The target was the MD-2-related lipid-recognition domain-containing protein from Opisthorchiidae.

Target sequence: MRVHLSLLLVTTAFTFLSAMNVDYTLCAPGVPVVSVSVEPCSRLPCKLARGIRTTFRIQFEADDNISDLGRAELYSINWGVAVPFPMNKPEICESVLPKCPLEAGVLYTYTKSTSIPKSHSRMDTTLQWKLRNSAGETLLCVEYPVEIA

Starting minibinder sequence: NPEKEYFDNKIKELKEMLKKLKGLPKEKREKFEKMLKFFEKMVDDLFEDEDEDEDEDDKEMAEVMKEMFELMYEEMKELLKEELEEEKEKKQ

Computed backbone of the complex, before any changes:
């Protein structure tokens, strides 16, 4: 009668290194934002490990102003203080699918993958993404809490 | 390390200002204490034993962290000054 012990000892630990939609807040008027996600993320607020590649995604619906895309900006917001982070290749059209030029009414995904350097302090913070058109006007602004670990 | 001492002294200044606030509501005191822990963690992480193998991204991020400290220190100092002035005026 060994079947009973085998059934009792079968355990599966589900640790998914998968994307998770975050509970974002809109911080400016803009195009419709459909979803914001972070990968890997297994709980909210997302725990972003330093030295590990993290992928950020923003889905939005393009409007008639598609030829005017500019740059993305990332900020850390702490107690009302905004600190800009440098961004490699900040041009939005380098990081969207489907590719620019954008067509009005079409759903696009902005994707940025990066490793947070080990010199970044461990902290709870709010990340704010601003995507701007070429004139510097805000196309979308989303923010959400994260834990950098 | 003279640079670490610089940041430690700023934290000490903020702690002394917070200690002077005797009538501060519990929720406000807890907020300021969390801000102080945030500063202490930043300094600990910034001056952890980082070897000379740091790449350019790490050096750039270390400077961003120092700038973040300075901006947040000025904000907390202003908030504490406002609370100290309010407490002084209530005791007149």
């Amino acid at each position: 009668m060994r079947v009973h012990l085998s059934l009792l000892l079968v355990t599966t630990a589900f640790t998914f290194l998968s994307a998770m939609n975050v509970d974002y807040t809109l911080c400016a008027p803009g195009v419709p934002v459909v979803s914001v996600s972070v990968e890997p993320c297994s709980r909210l607020p997302c725990k972003l490990a330093r030295g590990i590649r993290t992928t950020f995604r923003i889905q939005f619906e393009a409007d008639d102003n598609i030829s005017d895309l500019g740059r993305a900006e990332l900020y850390s917001i702490n107690w009302g203080v905004a600190v800009p982070f440098p961004m490699n290749k900040p041009e939005i059209c380098e990081s969207v699918l489907p590719k620019c030029p954008l067509e009005a009414g079409v759903l696009y995904t902005y994707t940025k993958s990066t490793s947070i350097p080990k010199s970044h302090s461990r902290m709870d913070t709010t990340l704010q993404w601003k995507l701007r058109n070429s004139a510097g006007e805000t196309l979308l602004c989303v923010e959400y809490p994260v834990e950098i670990a | 390390n003279p640079e670490k001492e610089y940041f430690d002294n700023k934290i000490k200044e903020l702690k002394e200002m917070l200690k002077k606030l005797k009538g501060l509501p519990k929720e406000k005191r807890e907020k300021f204490e969390k801000m102080l822990k945030f500063f202490e963690k930043m300094v600990d992480d910034l001056f952890e034993d980082e070897d000379e193998d740091e790449d350019e991204d790490d050096k750039e991020m270390a400077e961003v962290m120092k700038e973040m400290f300075e901006l947040m220190y000025e904000e907390m100092k202003e908030l504490l000054k406002e609370e100290l002035e309010e407490e002084k005026e209530k005791k007149q």

All structures and binding effects here were computed rather than measured, and may be mistaken.

## Mutant 1

M35I + F38W + M68A, applied to the starting binder, yielded a looser predicted binder. On helix 2, I35 still lay against target W79, and W38 kept the phenylalanine's contacts with target N78, W79 and M123. On helix 3, alanine could not fill the space M68 had occupied among target V83, F85 and M123. That gap was a plausible cause, though M68A was not tested alone.

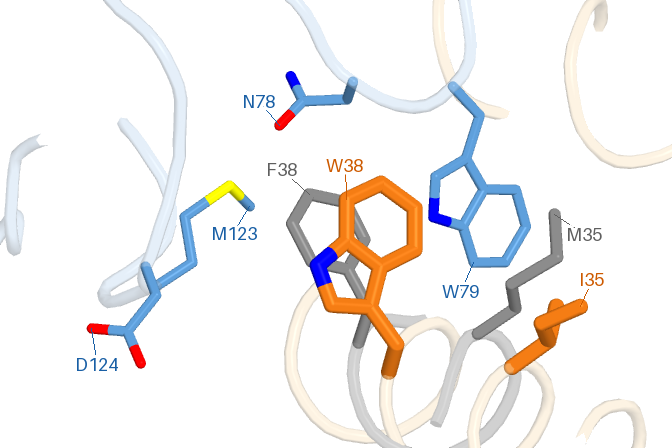
F38W and M35I beside target N78, W79 and M123, with old side chains gray, new ones orange and target residues blue. Here and below, any dashes link polar atoms that lie close in one sampled model; the discussion ignores those that don't recur across predictions.

## Mutant 2

The bottom line on F38E was improved predicted binding. The glutamate stayed against target W79, gave up N78 and M123, and sat near the like charge of target D124. Binder F39 now also reached W79 and may have compensated, but the contacts did not really explain the gain. F38E was carried forward.

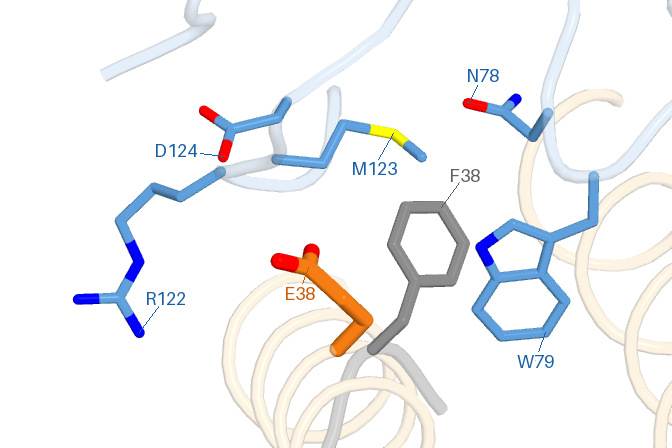
F38E with target N78, W79, M123 and D124.

## Mutant 3

Next came D58N + M61Q + L71F. Relative to the best design so far, predicted affinity was sharply lowered, and the binder could not be placed reliably. Binder D58 had hydrogen-bonded to target K118 and S119, M61 had nestled among target F85, P117, S119 and H120, and L71 had met target V81. Burying a polar amide at 61 may have been costly, but the effects were inseparable.

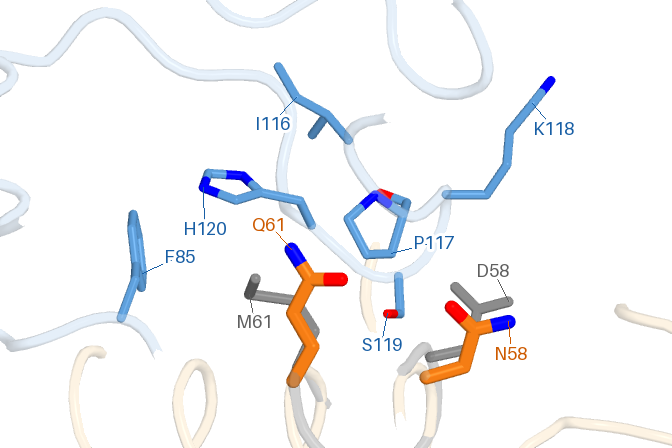
M61Q and D58N laid onto the earlier design's pose, near target F85 and P117 to H120.

## Mutant 4

M35L yielded a much looser binder in the prediction, with no dependable bound arrangement. Binder M35 had rested against target W79. Leucine is also hydrophobic, but shorter and branched, so the indole may have needed methionine's reach and flexibility. The size of the loss remained unexplained.

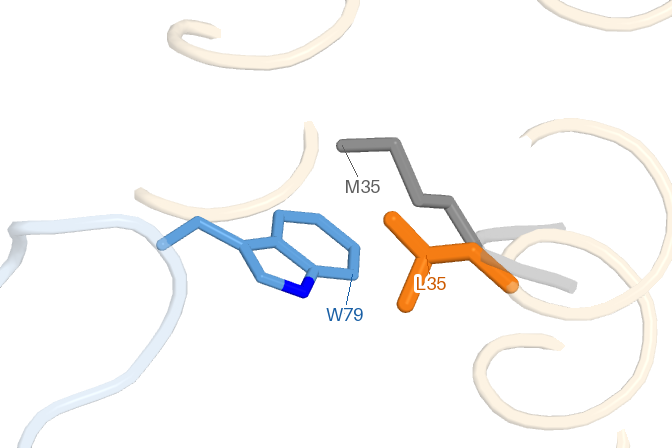
M35L superimposed on the earlier design's pose, beside target W79.

## Mutant 5

For D58Y + E60I + M65V, the verdict was far poorer predicted binding. Binder Y58 lay against target K118 and S119, but of the aspartate's hydrogen bonds it kept only that from its own backbone. I60 merely grazed target P86, and V65 fell short of the methionine's packing against target H120 and S121. A weaker grip on both target loops probably contributed.

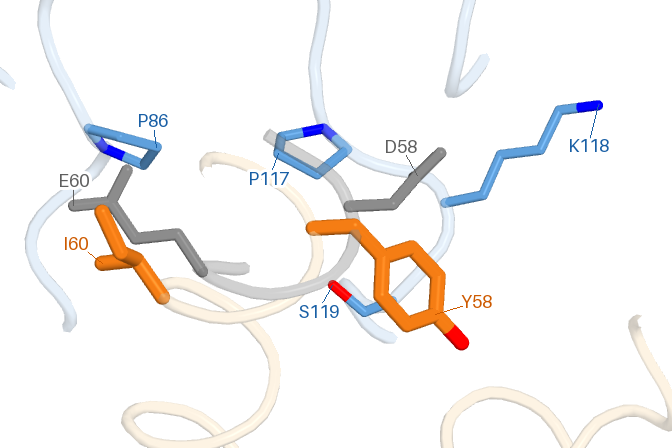
D58Y and E60I with target P86, K118 and S119.

## Mutant 6

With M65Y, modelled affinity fell far below that of the best design so far, and no trustworthy complex emerged. Binder M65 had fitted against target H120 and S121. A rigid aromatic ring was perhaps too bulky for a space that accommodated a slender, flexible chain.

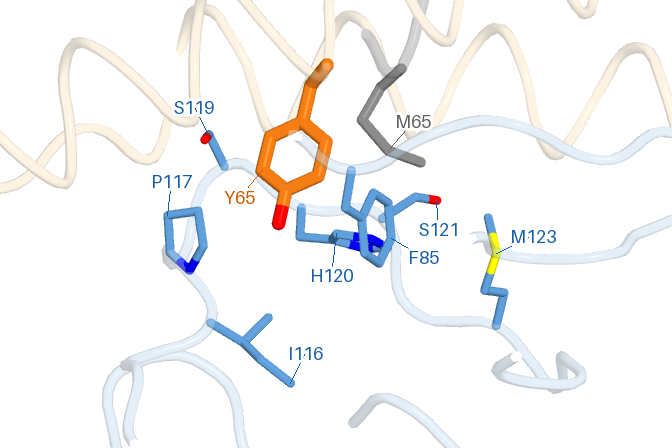
M65Y among target F85, H120, S121 and M123.

## Mutant 7

E60R gave a binder expected to hold the target more loosely. Arginine touched target P86 just as glutamate had, while farther along helix 3, binder E75 lost contact with target V81. The charge reversal may have been unwelcome at a site containing target K118 and R122, although no direct repulsion appeared.

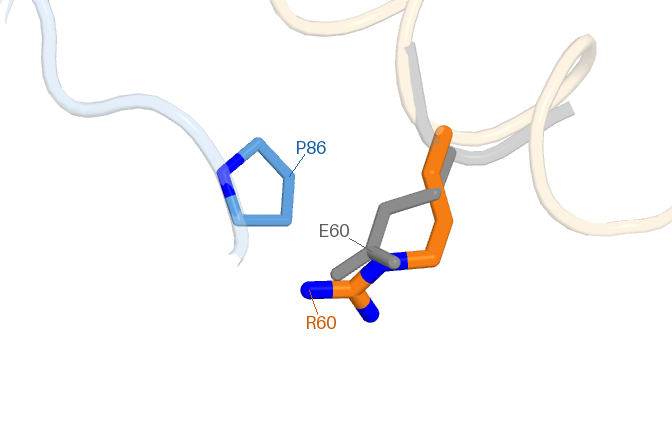
E60R next to target P86.

## Mutant 8

The upshot of F39L + M72L was greatly improved predicted binding. Both leucines lay against target W79, and L72 kept target N78 while trading M123 for V81. Binder M42 took up M123 and binder E38 now hydrogen-bonded to W79, no longer crowding target D124, though binder L71 let go of V81. The pair seemed to allow a better fit around the tryptophan, and both mutations were kept.

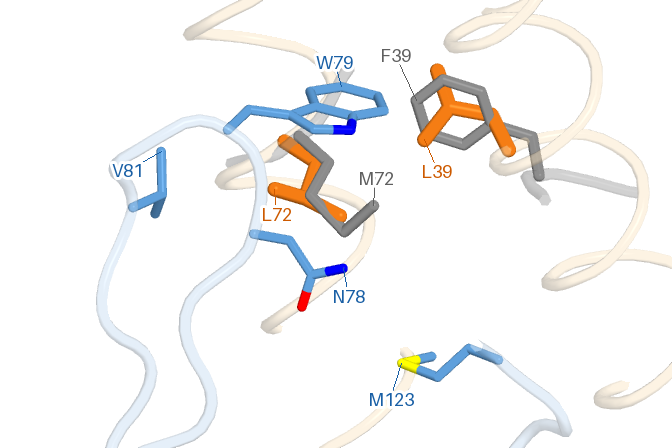
M72L and F39L with target N78, W79, V81 and M123.

## Mutant 9

Then came D58Q. Against the best design so far, computed affinity was neither clearly raised nor lowered. Glutamine preserved the hydrogen bonds to target K118 and S119 and added contact with P117, suggesting that hydrogen bonding mattered more here than charge. The binder retained D58.

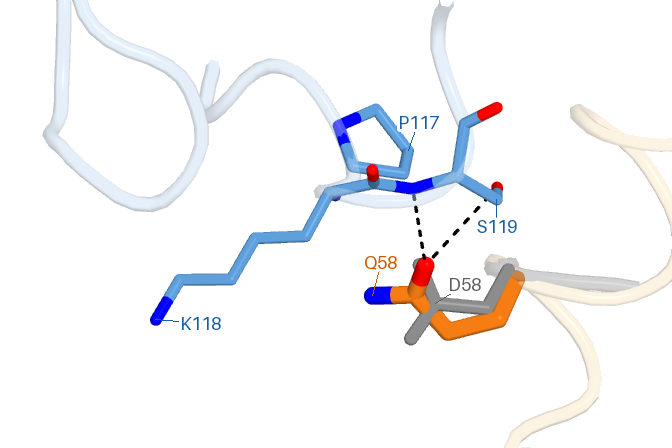
D58Q beside target P117, K118 and S119.

## Mutant 10

V64Y yielded a looser binder in the model. The tyrosine extended the valine's contacts with target F85 and P86 to V83 and P84. However, binder D58 lost its hydrogen bonds to the backbone of target K118 and S119, and binder E60 left P86. The larger ring may have levered the start of helix 3 out of position.

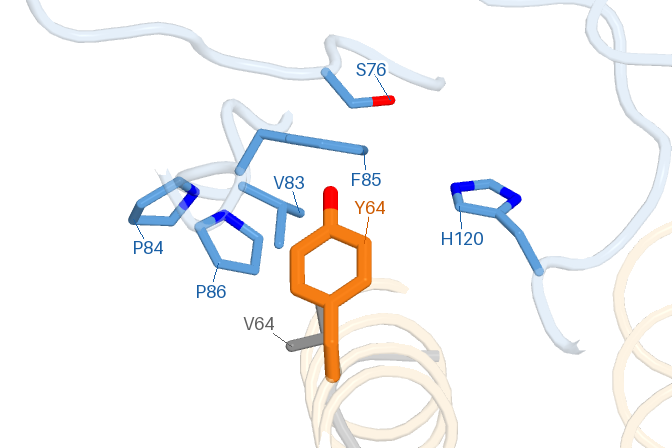
V64Y against target V83, P84, F85 and P86.

## Mutant 11

The net result of E38F + D53F + E75K was improved predicted binding. The restored F38 exchanged a hydrogen bond to target W79 for packing against W79 and M123. In a binder loop, F53 reached target K118 and S119, where aspartate had made no lasting contact, and K75 met target V81 as glutamate had. The new loop contact was an appealing explanation, since glutamate had earlier beaten phenylalanine at 38, but no mutant isolated it. All three were carried forward.

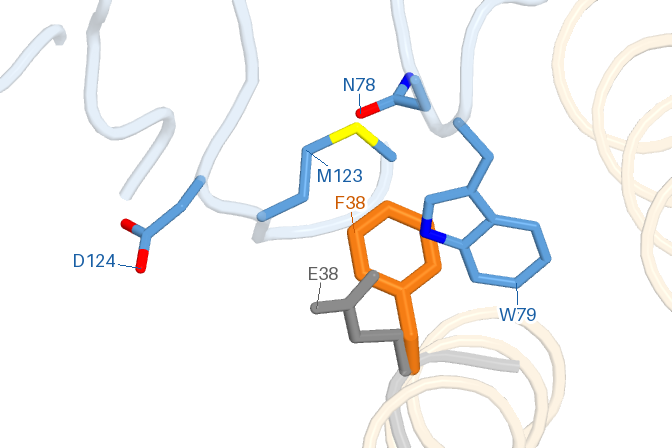
E38F with target N78, W79, M123 and D124.

## Mutant 12

With D58N, predicted affinity stayed about level with the best design so far. Asparagine reproduced the aspartate's hydrogen bonds to target K118 and S119, again implying that the charge was dispensable. This also cast suspicion on the other two mutations in mutant 3, albeit in a different background. D58N was not adopted.

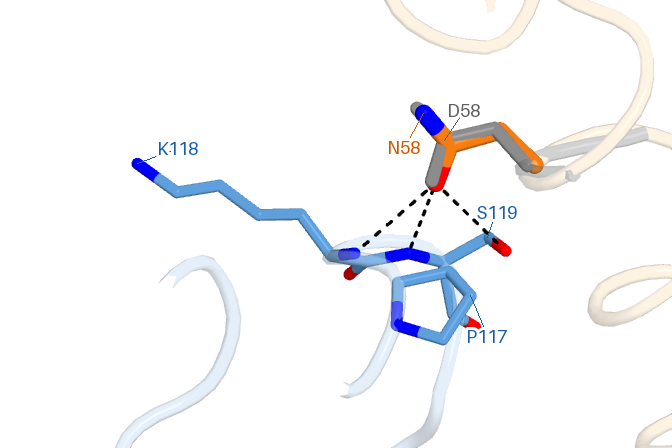
D58N beside target P117, K118 and S119.

## Mutant 13

F38Y + D58A + M68H produced a far looser predicted binder. Binder Y38 added hydrogen bonds to target N78 and the D124 backbone, but A58 kept only its backbone bond to target S119. H68 touched target V83 while losing F85 and M123, and binder M42 also left M123. The new polar contacts apparently could not repay the lost anchoring and hydrophobic packing.

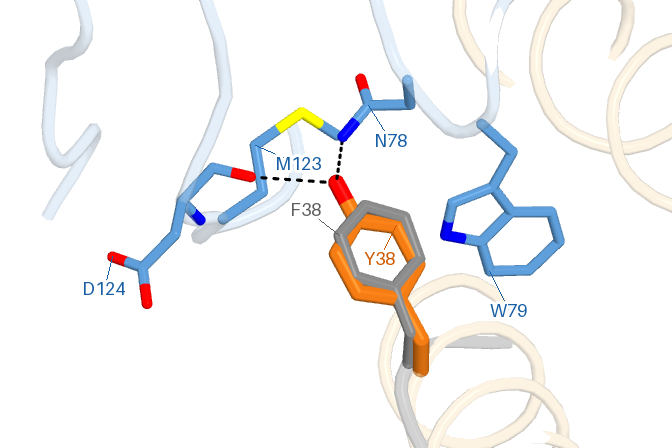
F38Y among target N78, W79, M123 and D124.

## Mutant 14

M35R + L72Q + K75I followed. Expected affinity dropped steeply from the best design so far, leaving the binding mode uncertain. Binder M35 and L72 had both lain against target W79, and L72 and K75 against target V81. Bringing a charge and an amide to that largely nonpolar patch was a likely cause, though the blame could not be apportioned.

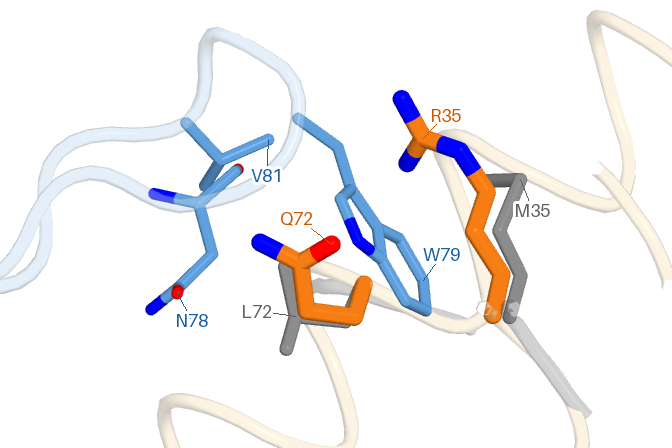
L72Q and M35R overlaid on the earlier design's pose, with target N78, W79 and V81.

## Mutant 15

The bottom line on K41S + L71F was much poorer predicted binding. Binder K41 had lain along target R122 despite their like charges, whereas serine hardly reached it. F71 still met target V81. Binder E48 gained a salt bridge to R122, and binder A62 lost its backbone hydrogen bond to target S119. Either lost lysine packing or aromatic bulk at 71 could have been responsible.

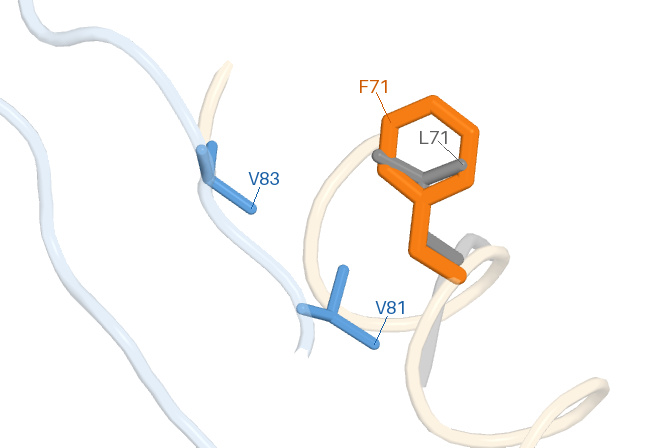
L71F next to target V81 and V83.

## The best design and what the target favored

Mutant 11 was the best overall, with predicted binding far better than the start. Position 38 having reverted, it differed from the starting binder by F39L + D53F + M72L + E75K.

Final sequence: NPEKEYFDNKIKELKEMLKKLKGLPKEKREKFEKMLKFLEKMVDDLFEDEDEFEDEDDKEMAEVMKEMFELLYEKMKELLKEELEEEKEKKQ

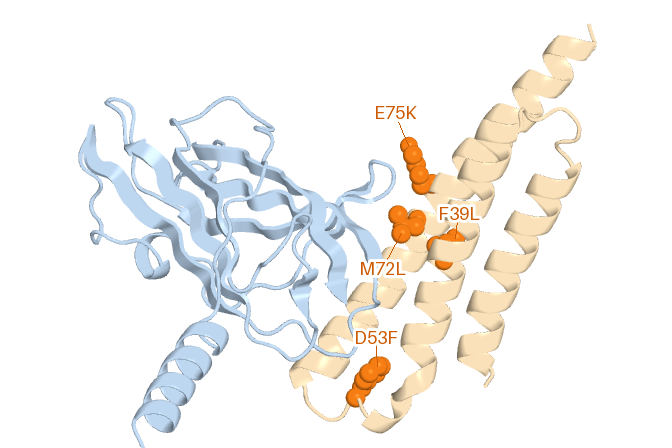
The final complex, with the target pale blue, the binder pale orange and side chains differing from the start as orange spheres.

The predictions favored a closely fitted hydrophobic surface around target W79 and V81, with methionine at binder position 35 and leucines at 39 and 72. Position 38 accommodated either glutamate or phenylalanine. Along helix 3, the favored designs kept flexible methionines at 61, 65 and 68 and a compact valine at 64, covering target V83, F85, P86 and the loop from P117 to M123.

At that loop, the predictions favored a hydrogen-bonding side chain at binder position 58, with aspartate, asparagine and glutamine about equal, and possibly help from binder F53. Binder K41 packed along target R122, and binder D45, never varied, formed a salt bridge with it.

The clearest things to avoid in the binder, by these predictions, were aromatic bulk at 64 or 65, leucine at 35 and arginine at 60. Polar replacements at 61 or 72, alanine or histidine at 68, alanine or tyrosine at 58, serine at 41 and phenylalanine at 71 were also suspect, but were seen only alongside other mutations.